The binder studied here covers a face of a DUF995 domain-containing protein from Ralstonia, a surface made of beta strands and the loops that border them. The binder is an antibody Fv, and the target sequence may represent a single domain of the full protein.

Target sequence: MGVALLCVSTVAFAQSEFKHLSAAEIKKAIVGKKLTDGAHWSDKFMPDGTLESIMHGQVQNGRWSVRGGQLCMAYPERKKTAEECYEVWRRGQVLEYRRDGVGIAQGDLVNK

Starting Fv: VH: EVQLVESGGGLVQPGGSLRLSCAASGYNIRYYDTHWVRQAPGKGLEWIGGINPGRGFKIFSPKFKGRFTISADTSKNTAYLQMNSLRAEDTAVYYCARFPSLIQPSYWGQGTLVTVSS VL: DIQMTQSPSSLSASVGDRVTITCRASSSLSGNLVHWYQQKPGKAPKLLIYSTSNLQSGVPSRFSGSRSGTDFTLTISSLQPEDFATYYCQQWGPSYTFGQGTKVEIK

Structure prediction before any mutation:
């Protein structure tokens, strides 16, 4: 009874809002870092603009850039895919890729 | 609201081919995985594979790699399952789905029946 | 390639009973997570629990999920008549493999 009530109250009031990152803030957040959900995907952002993405255990090498205040990712080896750009929102060490205000993917920043 | 609608099921002879469609509305399939799952009559769920059209990733269960292919046409907001060299054991209801993530709920279509018989 | 072995295959229980369904992963990969679904005849599966222990919005609190090692558990704390269904676990990790299902019948 009291434990369940306490847990609900604590969680509800402790959560902070996501902040929409500027271009400079995106670069500062991701350069030299890896973003991952710990289970299915990761994006590793090298300082030279190289991107290493892992999805479903499959590695794809690509490139990243920041344009128009958005993080853009492309995989040149895949002719049928275009560059994809996302807003980046941040809460602590959590980043969220958004498109038109809708959350696409969420992950934790890790040093790698 | 998000909806997924499968179509293209029907009766087909062994050795034949069939293409199933998964028409999505309420979101852009370009940014999400779309998966195919089947269920033979009276049997359990079997995961077939999935596609992320925007990033160009595909994944297949090892059981289905080779005979089945998955594609998408983002201009039609539709994913496809191409099934070749069909066998009687491929008779099933075929679903398309978005599986849940930490920030997205699960969505399933109502399924389309494929019957493979002589 | 991770297989999900679900047990029991079927069970009968009375309204009010505590029901436990187990799904065992064939490998102890640290990133293994599991979704739990309920399916009624003629319907698509309905998500109950995502990422092992998170209750899906709109799902009654009598449903819960947990993990111990490679064993994942769905618990129904007090079985209700509407809980008569088949339940599936699904790996949410390197692949999306389903368990074979557990049919829950009410006595």
């Amino acid at each position: 009874m009291g434990v369940a009530l306490l847990c609900v109250s604590t969680v509800a009031f402790a959560q902070s809002e996501f902040k929409h990152l500027s271009a400079a803030e995106i670069k500062k957040a991701i350069v030299g870092k890896k973003l991952t959900d710990g289970a299915h995907w990761s994006d590793k952002f090298m300082p030279d603009g190289t991107l290493e993405s892992i999805m479903h255990g499959q590695v794809q090498n690509g490139r990243w850039s920041v344009r128009g205040g958005q993080l853009c990712m492309a995989y040149p080896e895949r002719k049928k895919t275009a560059e994809e750009c996302y807003e980046v929102w941040r809460r602590g060490q959590v980043l969220e890729y958004r498109r038109d205000g809708v959350g696409i993917a969420q992950g934790d920043l890790v040093n790698k | 609201e998000v909806q997924l609608v499968e179509s293209g099921g029907g009766l087909v002879q062994p050795g034949g081919s069939l293409r199933l469609s998964c028409a999505a509305s309420g979101y852009n399939i370009r940014y999400y995985d779309t998966h195919w799952v089947r269920q033979a009559p009276g049997k359990g769920l079997e995961w077939i594979g999935g596609i992320n059209p925007g990033r160009g990733f595909k994944i297949f269960s090892p059981k289905f790699k080779g005979r089945f292919t998955i594609s998408a046409d983002t201009s039609k907001n539709t994913a496809y399952l191409q099934m070749n060299s069909l066998r009687a054991e491929d008779t099933a209801v075929y679903y398309c789905a978005r599986f849940p993530s930490l920030i997205q709920p699960s969505y399933w279509g109502q399924g389309t029946l494929v019957t493979v018989s002589s | 390639d991770i297989q999900m072995t679900q047990s029991p295959s079927s069970l009968s229980a009375s309204v009010g009973d505590r029901v436990t369904i187990t799904c065992r992963a064939s490998s102890s990969l640290s990133g293994n997570l599991v979704h739990w679904y309920q399916q009624k005849p003629g319907k698509a599966p309905k998500l109950l629990i995502y990422s092992t222990s998170n209750l899906q919005s709109g799902v009654p609190s009598r449903f819960s999920g947990s993990r111990s090692g490679t064993d994942f558990t769905l618990t129904i704390s007090s079985l209700q008549p509407e809980d008569f269904a088949t339940y599936y676990c699904q790996q949410w990790g390197p692949s999306y493999t389903f368990g074979q299902g557990t049919k829950v019948e009410i006595k």

All structures and outcomes are computed rather than measured, with each effect resting on how a predicted interface is rated. Numbering runs sequentially along each chain, not by an antibody scheme. Binder residues are marked VH or VL, and unmarked residues belong to the target. Each mutant is built on and compared with the current lead, initially the starting Fv.

Q: What does VH Y32F/D33E do? In CDR-H1, VH Y32 rests on I104 and hydrogen-bonds to the G103 backbone, while VH D33 only grazes M55 and H56.

A: Predicted binding is stronger, and this mutant becomes the current lead. VH F32 gives up the hydrogen bond but stays on I104. VH E33 hydrogen-bonds to H56, which loses its bond to VL Y96. Glutamate's extra reach probably helps, though neither mutation is tested alone.

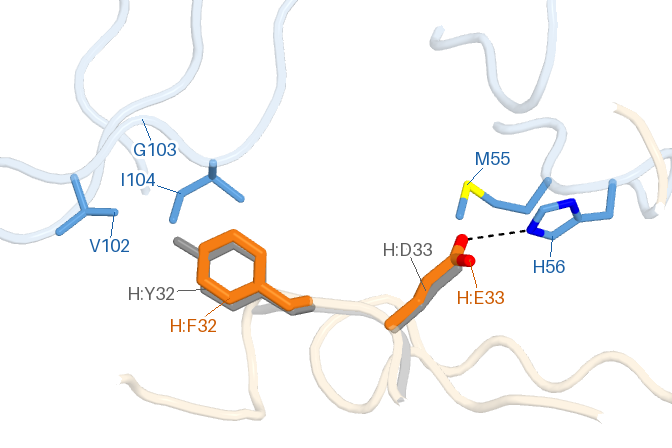
VH Y32F/D33E near target H56, G103 and I104, with old side chains gray, new ones orange and target residues blue. Here and below, any dashes link polar atoms that lie close in one sampled model; the description keeps to bonds found in a majority of the models.

Q: How does VH Y31F/I103N with VL P94R fare? VH Y31 lies against Y86, R99 and I104 and hydrogen-bonds to R99. VH I103, in CDR-H3, covers G103, A105 and Q106, and VL P94, in CDR-L3, brushes H56.

A: It ranks far lower, and the binder shifts. VH F31 moves to E96 and the G103 to Q106 stretch, VH N103 bonds to D108, and VL R94 meets G57. Losing the tyrosine hydroxyl and the greasy isoleucine may unseat the original pose.

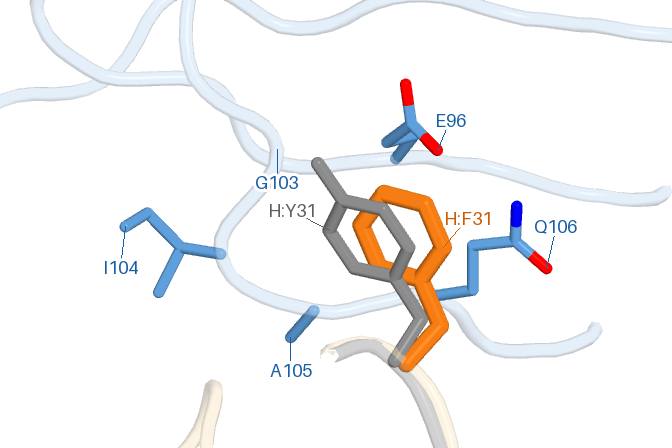
VH Y31F by target E96 and G103 to Q106, with the old binder overlaid on the new pose.

Q: What about VH P105T with VL T52A/W92D? Only VL W92 has a steady contact, lying against H40 and hydrogen-bonding to it.

A: Predicted affinity is about the same. VL D92 bonds to H40 through both side chain and backbone, and the other two positions stay out of contact. A small polar residue can apparently stand in for tryptophan here.

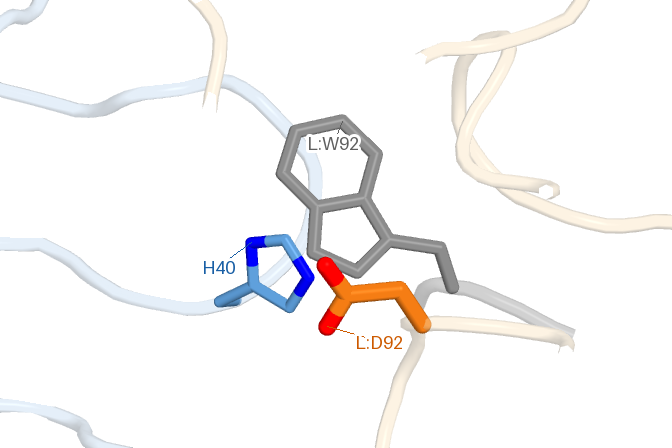
VL W92D beside target H40.

Q: What follows from VH R30D/Y31H/R55T with VL G93N? VH R30 forms a salt bridge with E84, next to VH Y31 on R99. VH R55, in CDR-H2, pairs with D43 and bonds to Y75, while VL G93 skims A39, H40 and H56.

A: The modelled interaction gets much weaker. Both salt bridges vanish, and VH H31 touches R99 without a hydrogen bond. New bonds from VH T55 and VL N93, to R78 and A39 respectively, seem poor compensation for losing arginines that matched the target's acids.

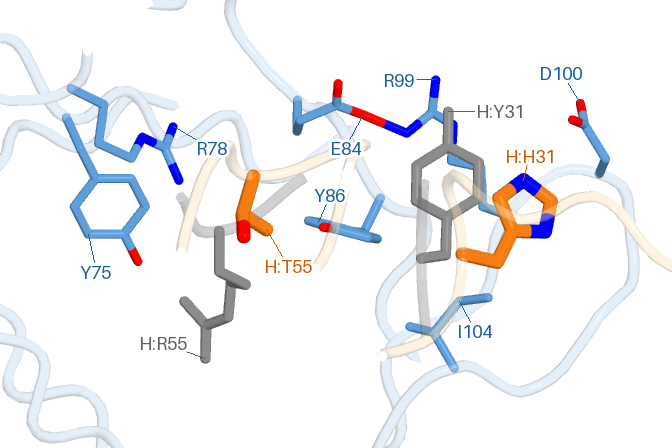
VH R55T/Y31H among target Y75, R78, Y86, R99 and I104.

Q: What happens with VH I103S/Q104R? VH I103 covers G103, A105 and Q106, and VH Q104 bonds to the G103 backbone.

A: This mutant ranks lower. VH R104 preserves the bond, but VH S103 has no steady contact, although VH L102 now reaches Q106. Serine is probably too small and polar to cover this strand.

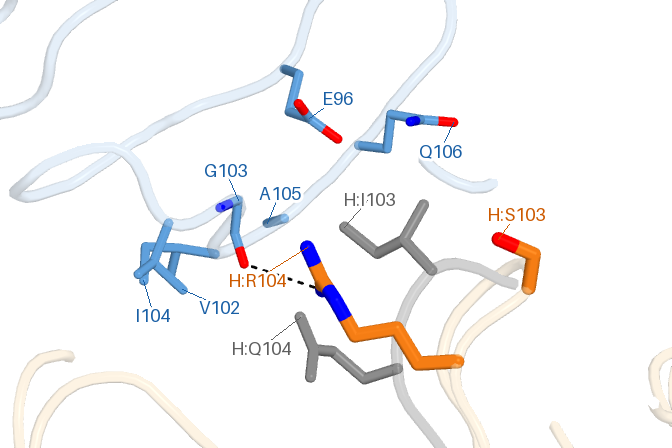
VH I103S/Q104R along target G103 to Q106.

Q: How does VH N52Y with VL L33G/G93V compare? VH N52 has no steady contact in the current lead. VL L33 grazes A39, and VL G93 skims A39, H40 and H56.

A: Predicted affinity is higher, making this the current lead. VH Y52 settles against M55 and VL V93 against A39, while VL G33 is out of contact. VH Y31 gains a bond to E84, and the VL P94 backbone one to H56. Covering two nonpolar side chains is a plausible source of the shared gain.

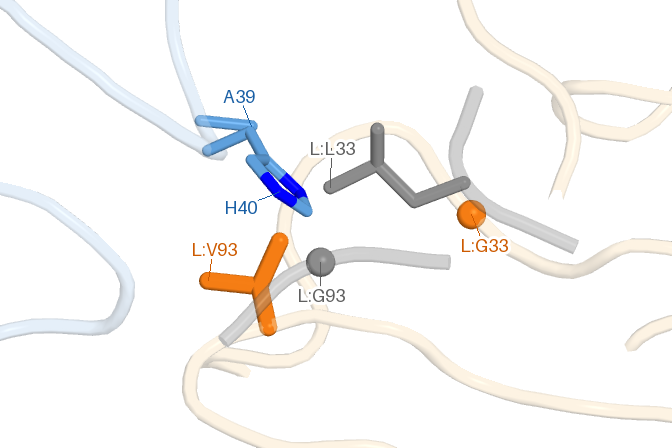
VL G93V/L33G near target A39 and H40.

Q: What is the effect of VH Y31R/F32I/F57L with VL Y96G? VH Y31 bonds to E84 and R99, VH F32 rests on I104, VH F57 spans M55, H56, Q58 and Q60, and VL Y96 contacts H40 and H56.

A: Predicted binding is far weaker. VH R31 retains only I104, VH L57 touches M55, Q60 and R78, and VH I32 and VL G96 lose steady contact. Removing so many aromatic rings likely leaves the interface poorly filled.

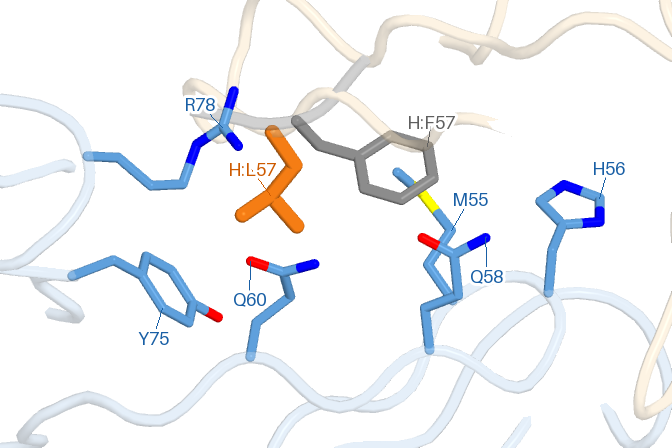
VH F57L near target M55, H56, Q58, Q60 and R78.

Q: Where does VH K58T with VL P94G/S95Y land? VH K58 brushes Q58, the VL P94 backbone bonds to H56, and VL S95 brushes H56.

A: It ranks about level with the current lead. VL G94 keeps the backbone bond, VL Y95 only skims H56 and Q58, and VH T58 makes no steady contact. These side chains seem to contribute little.

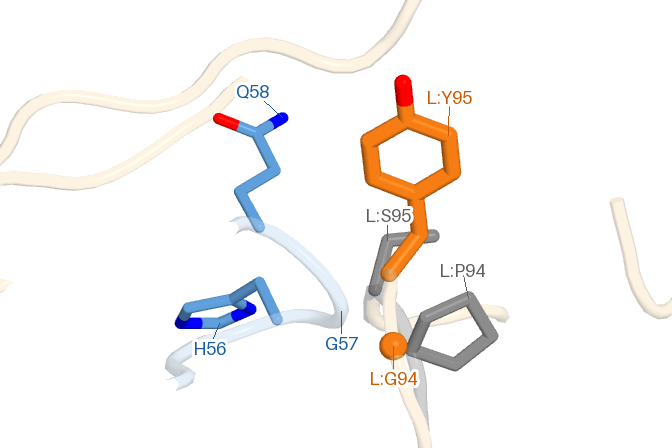
VL P94G/S95Y beside target H56, G57 and Q58.

Q: What comes of VH E33Y with VL G31L? VH E33 hydrogen-bonds to both H40 and H56, whereas VL G31 has no steady contact.

A: Predicted affinity is much lower. VH Y33 lies against M55 and H56 without either bond, and VL L31 stays out of contact. Neighbors are disturbed too, with VH F57 leaving H56. The histidines appear to favor a carboxylate over a bulky ring.

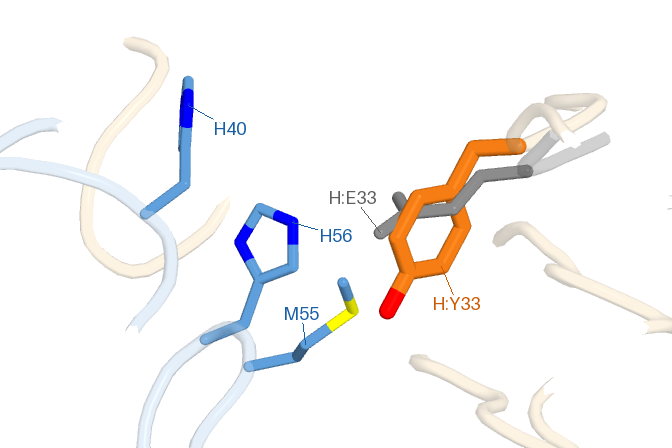
VH E33Y among target H40, M55 and H56.

Q: How about VH R30G/F32L with VL V93I? The original residues contact E84, I104 and A39, respectively.

A: The mutant ranks far lower. VL I93 still meets A39, but VH G30 loses the salt bridge and VH L32 hardly reaches I104. VH Y31 trades E84, Y86 and its R99 bond for a bond to D100, suggesting that its neighbors help position it.

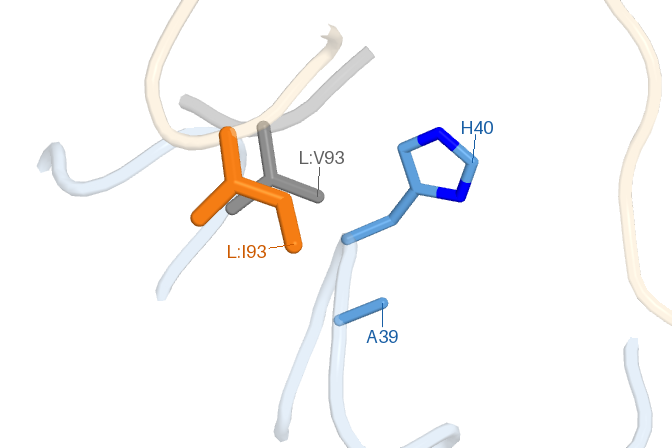
VL V93I next to target A39 and H40.

Q: And VH E33Y paired with VL W92Y? VH E33 bonds to H40 and H56, and VL W92 leans on H40.

A: The modelled interaction gets far weaker. VL Y92 stays on H40 and adds a backbone bond, while VH Y33 contacts only M55. Two large drops now share VH E33Y, pointing to the lost glutamate as the likely cause.

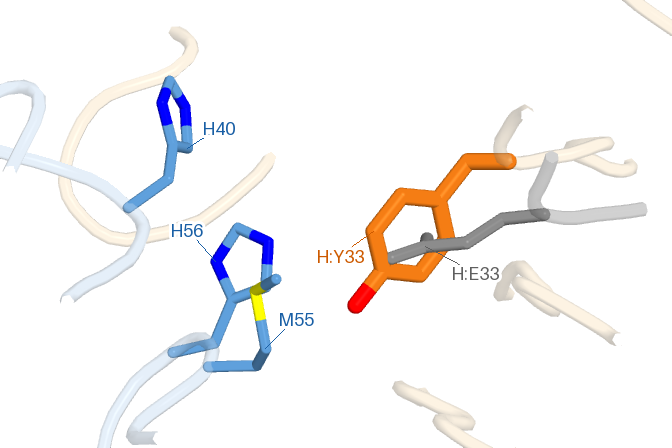
VH E33Y with target H40, M55 and H56.

Q: What does VH Y31L/F32Y/G56M/F57E bring? VH Y31 and VH F32 cover the patch around R99 and I104, VH G56 grazes R78, and VH F57 spans M55, H56, Q58 and Q60.

A: It ranks much lower, and the prediction cannot place the binder reliably. Changing aromatic contacts in two loops at once may be responsible, but there are no dependable contacts to explain the result.

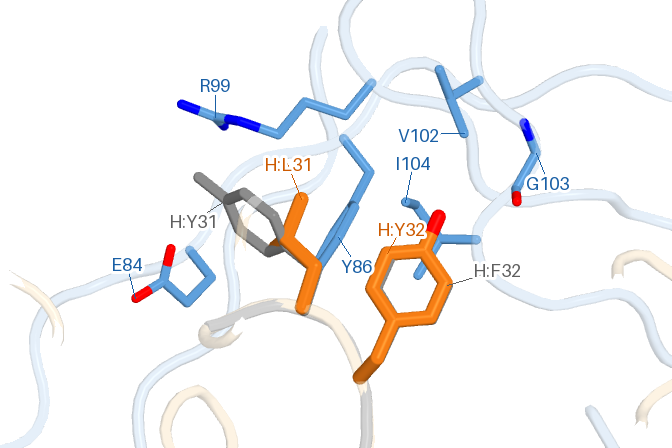
VH Y31L/F32Y overlaid on the earlier design's pose, near target E84, Y86, R99 and I104.

Q: What does VH K58T with VL P94G do when VL S95 is left alone? VH K58 lightly touches Q58, and the VL P94 backbone bonds to H56.

A: Predicted binding is essentially unchanged. VH T58 still brushes Q58, and VL G94 makes backbone bonds with A39 and H56. Extra hydrogen bonds evidently need not raise the ranking, perhaps because glycine's flexibility offsets them.

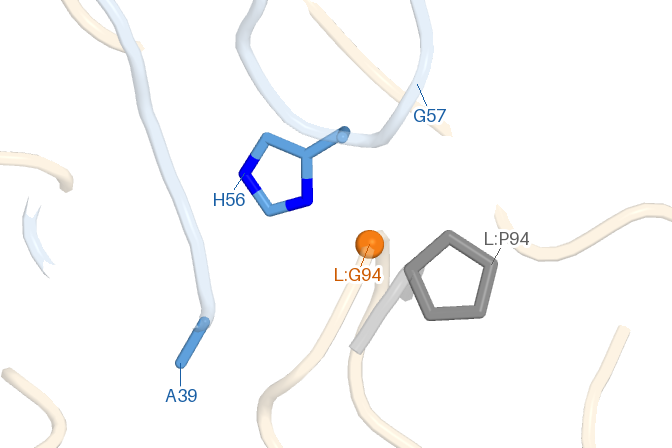
VL P94G near target A39, H56 and G57.

Q: How does VH F57M/K58Y with VL W92N/Y96L turn out? VH F57 covers M55, H56, Q58 and Q60, VH K58 grazes Q58, VL W92 touches H40, and VL Y96 touches both histidines.

A: Predicted affinity holds about steady. VH M57 and VH Y58 make only glancing contacts, VL L96 stays on H56, and VL N92 bonds to H40 and, through its backbone, H56. Those bonds may balance the lost packing, so none of these rings looks indispensable.

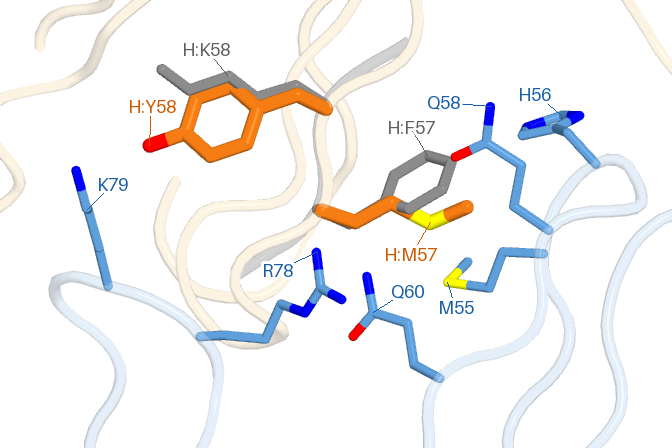
VH F57M/K58Y near target M55, H56, Q58 and Q60.

Q: What results from VH R30P/F57S/I103L with VL P94G? VH R30 pairs with E84, VH F57 lies over M55 and its neighbors, VH I103 covers E96, G103, A105 and Q106, and VL P94 bonds to H56.

A: Predicted binding is much weaker, and the pose changes. VH P30 drifts toward G103, VH L103 moves to G107, and VH Y31 loses its R99 bond. VH S57 and VL G94 bond to H56. Since VL P94G is tolerated elsewhere, the VH mutations are the likelier cause.

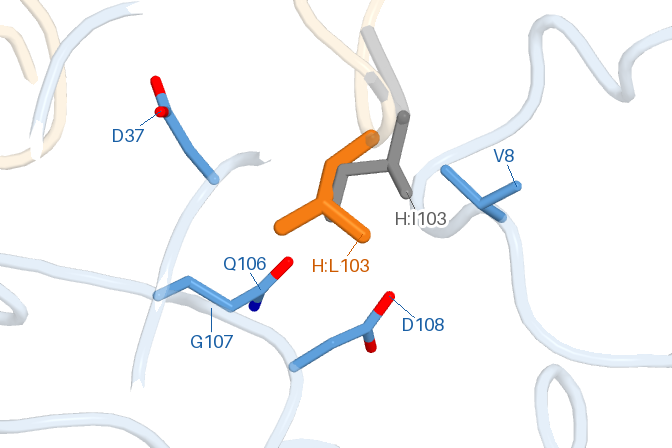
VH I103L near target Q106, G107 and D108, with the old binder overlaid on the new pose.

Q: What happens under VH G54D with VL W92D/P94M/Y96M? VH G54 skims E84, VL W92 leans on H40, VL P94 bonds to H56, and VL Y96 touches both histidines.

A: The modelled interaction gets stronger, and this mutant takes over as the current lead. VH D54 bonds to Y86, which VH Y31 leaves. VL D92 hydrogen-bonds to both histidines, VL M94 rests on G57, and VL M96 on H56. New backbone bonds join VL N32 to G38 and VL V93 to G57, suggesting a closer fit of the loops. VL W92D made no difference in an earlier combination, so it cannot simply take the credit.

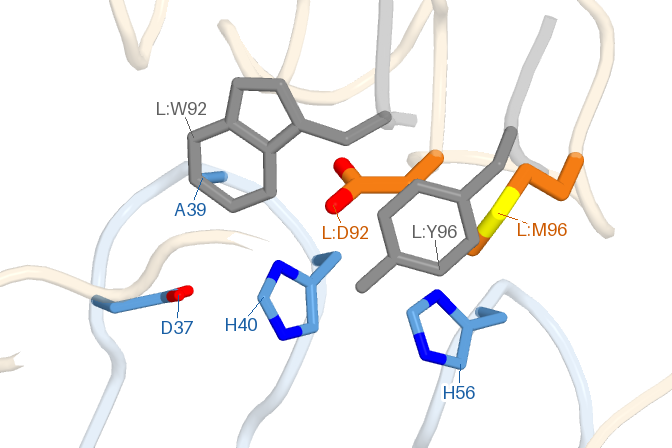
VL W92D/Y96M near target A39, H40 and H56.

Q: How does VH I59L with VL D92Y/V93N/M96H rank? VH I59 touches Q58, VL D92 bonds to H40 and H56, the VL V93 backbone pairs with G57, and VL M96 rests on H56.

A: It ranks lower. VH L59 and VL H96 both touch H56, but VL Y92 lacks the H40 bond and VL N93 swaps G57 for the A39 backbone. Bulkier residues may disturb the polar fit around the histidines.

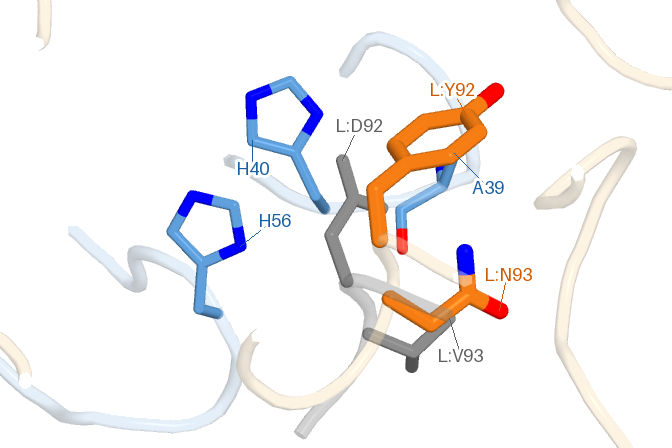
VL D92Y/V93N by target A39, H40 and H56.

Q: What about VH Y31G/F32L with VL S51T/D92R? VH Y31 bonds to R99 and shares I104 with VH F32. VL S51 grazes A39, and VL D92 bonds to both histidines.

A: Predicted affinity is lower. VH G31 hardly reaches R99 or I104, VH L32 stays on I104, and VL T51 loses contact. VL R92 keeps both bonds, but VH Y52 replaces VH E33 on H56. The missing tyrosine and the reversed charge are both plausible causes.

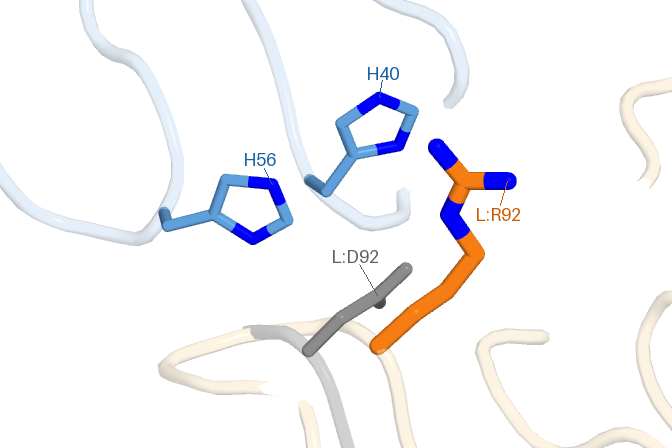
VL D92R beside target H40 and H56.

The best design overall carries VH Y32F/D33E/N52Y/G54D and VL L33G/W92D/G93V/P94M/Y96M. It ranks far higher than the starting Fv, and its interface is predicted with confidence.

Final Fv: VH: EVQLVESGGGLVQPGGSLRLSCAASGYNIRYFETHWVRQAPGKGLEWIGGIYPDRGFKIFSPKFKGRFTISADTSKNTAYLQMNSLRAEDTAVYYCARFPSLIQPSYWGQGTLVTVSS VL: DIQMTQSPSSLSASVGDRVTITCRASSSLSGNGVHWYQQKPGKAPKLLIYSTSNLQSGVPSRFSGSRSGTDFTLTISSLQPEDFATYYCQQDVMSMTFGQGTKVEIK

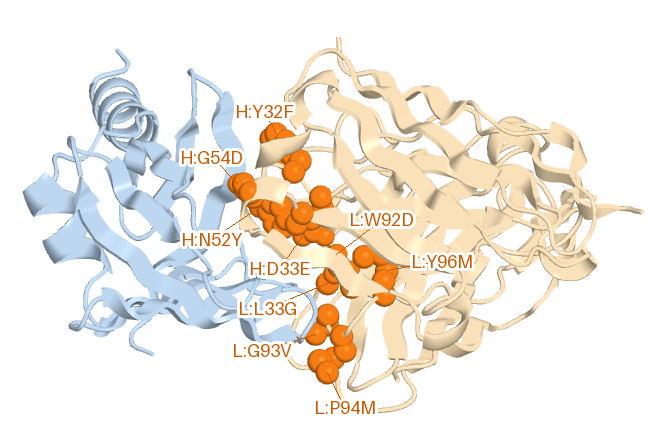
The whole final complex, with the target pale blue, the binder pale orange and side chains that differ from the start as orange spheres.

The predictions favor hydrogen-bonding partners for the target's H40 and H56. Glutamate at VH 33 has the clearest support, and a small polar residue such as aspartate suits VL 92. Around them, the best design places tyrosine at VH 52 and phenylalanine at VH 57 over M55, aspartate at VH 54 toward Y86, and aliphatic or methionine side chains in CDR-L3, whose backbone pairs with H56 and G57.

Across the strands, the predictions favor arginines at VH 30 and VH 55 for E84 and D43, tyrosine at VH 31 for R99, phenylalanine at VH 32 on I104, and isoleucine at VH 103 along G103 to Q106. They argue against tyrosine at VH 33 and against replacing those arginines, VH Y31 or VH I103, while VH 58 and VL 95 look tolerant. Because mutations always come in groups, each of these preferences remains an inference.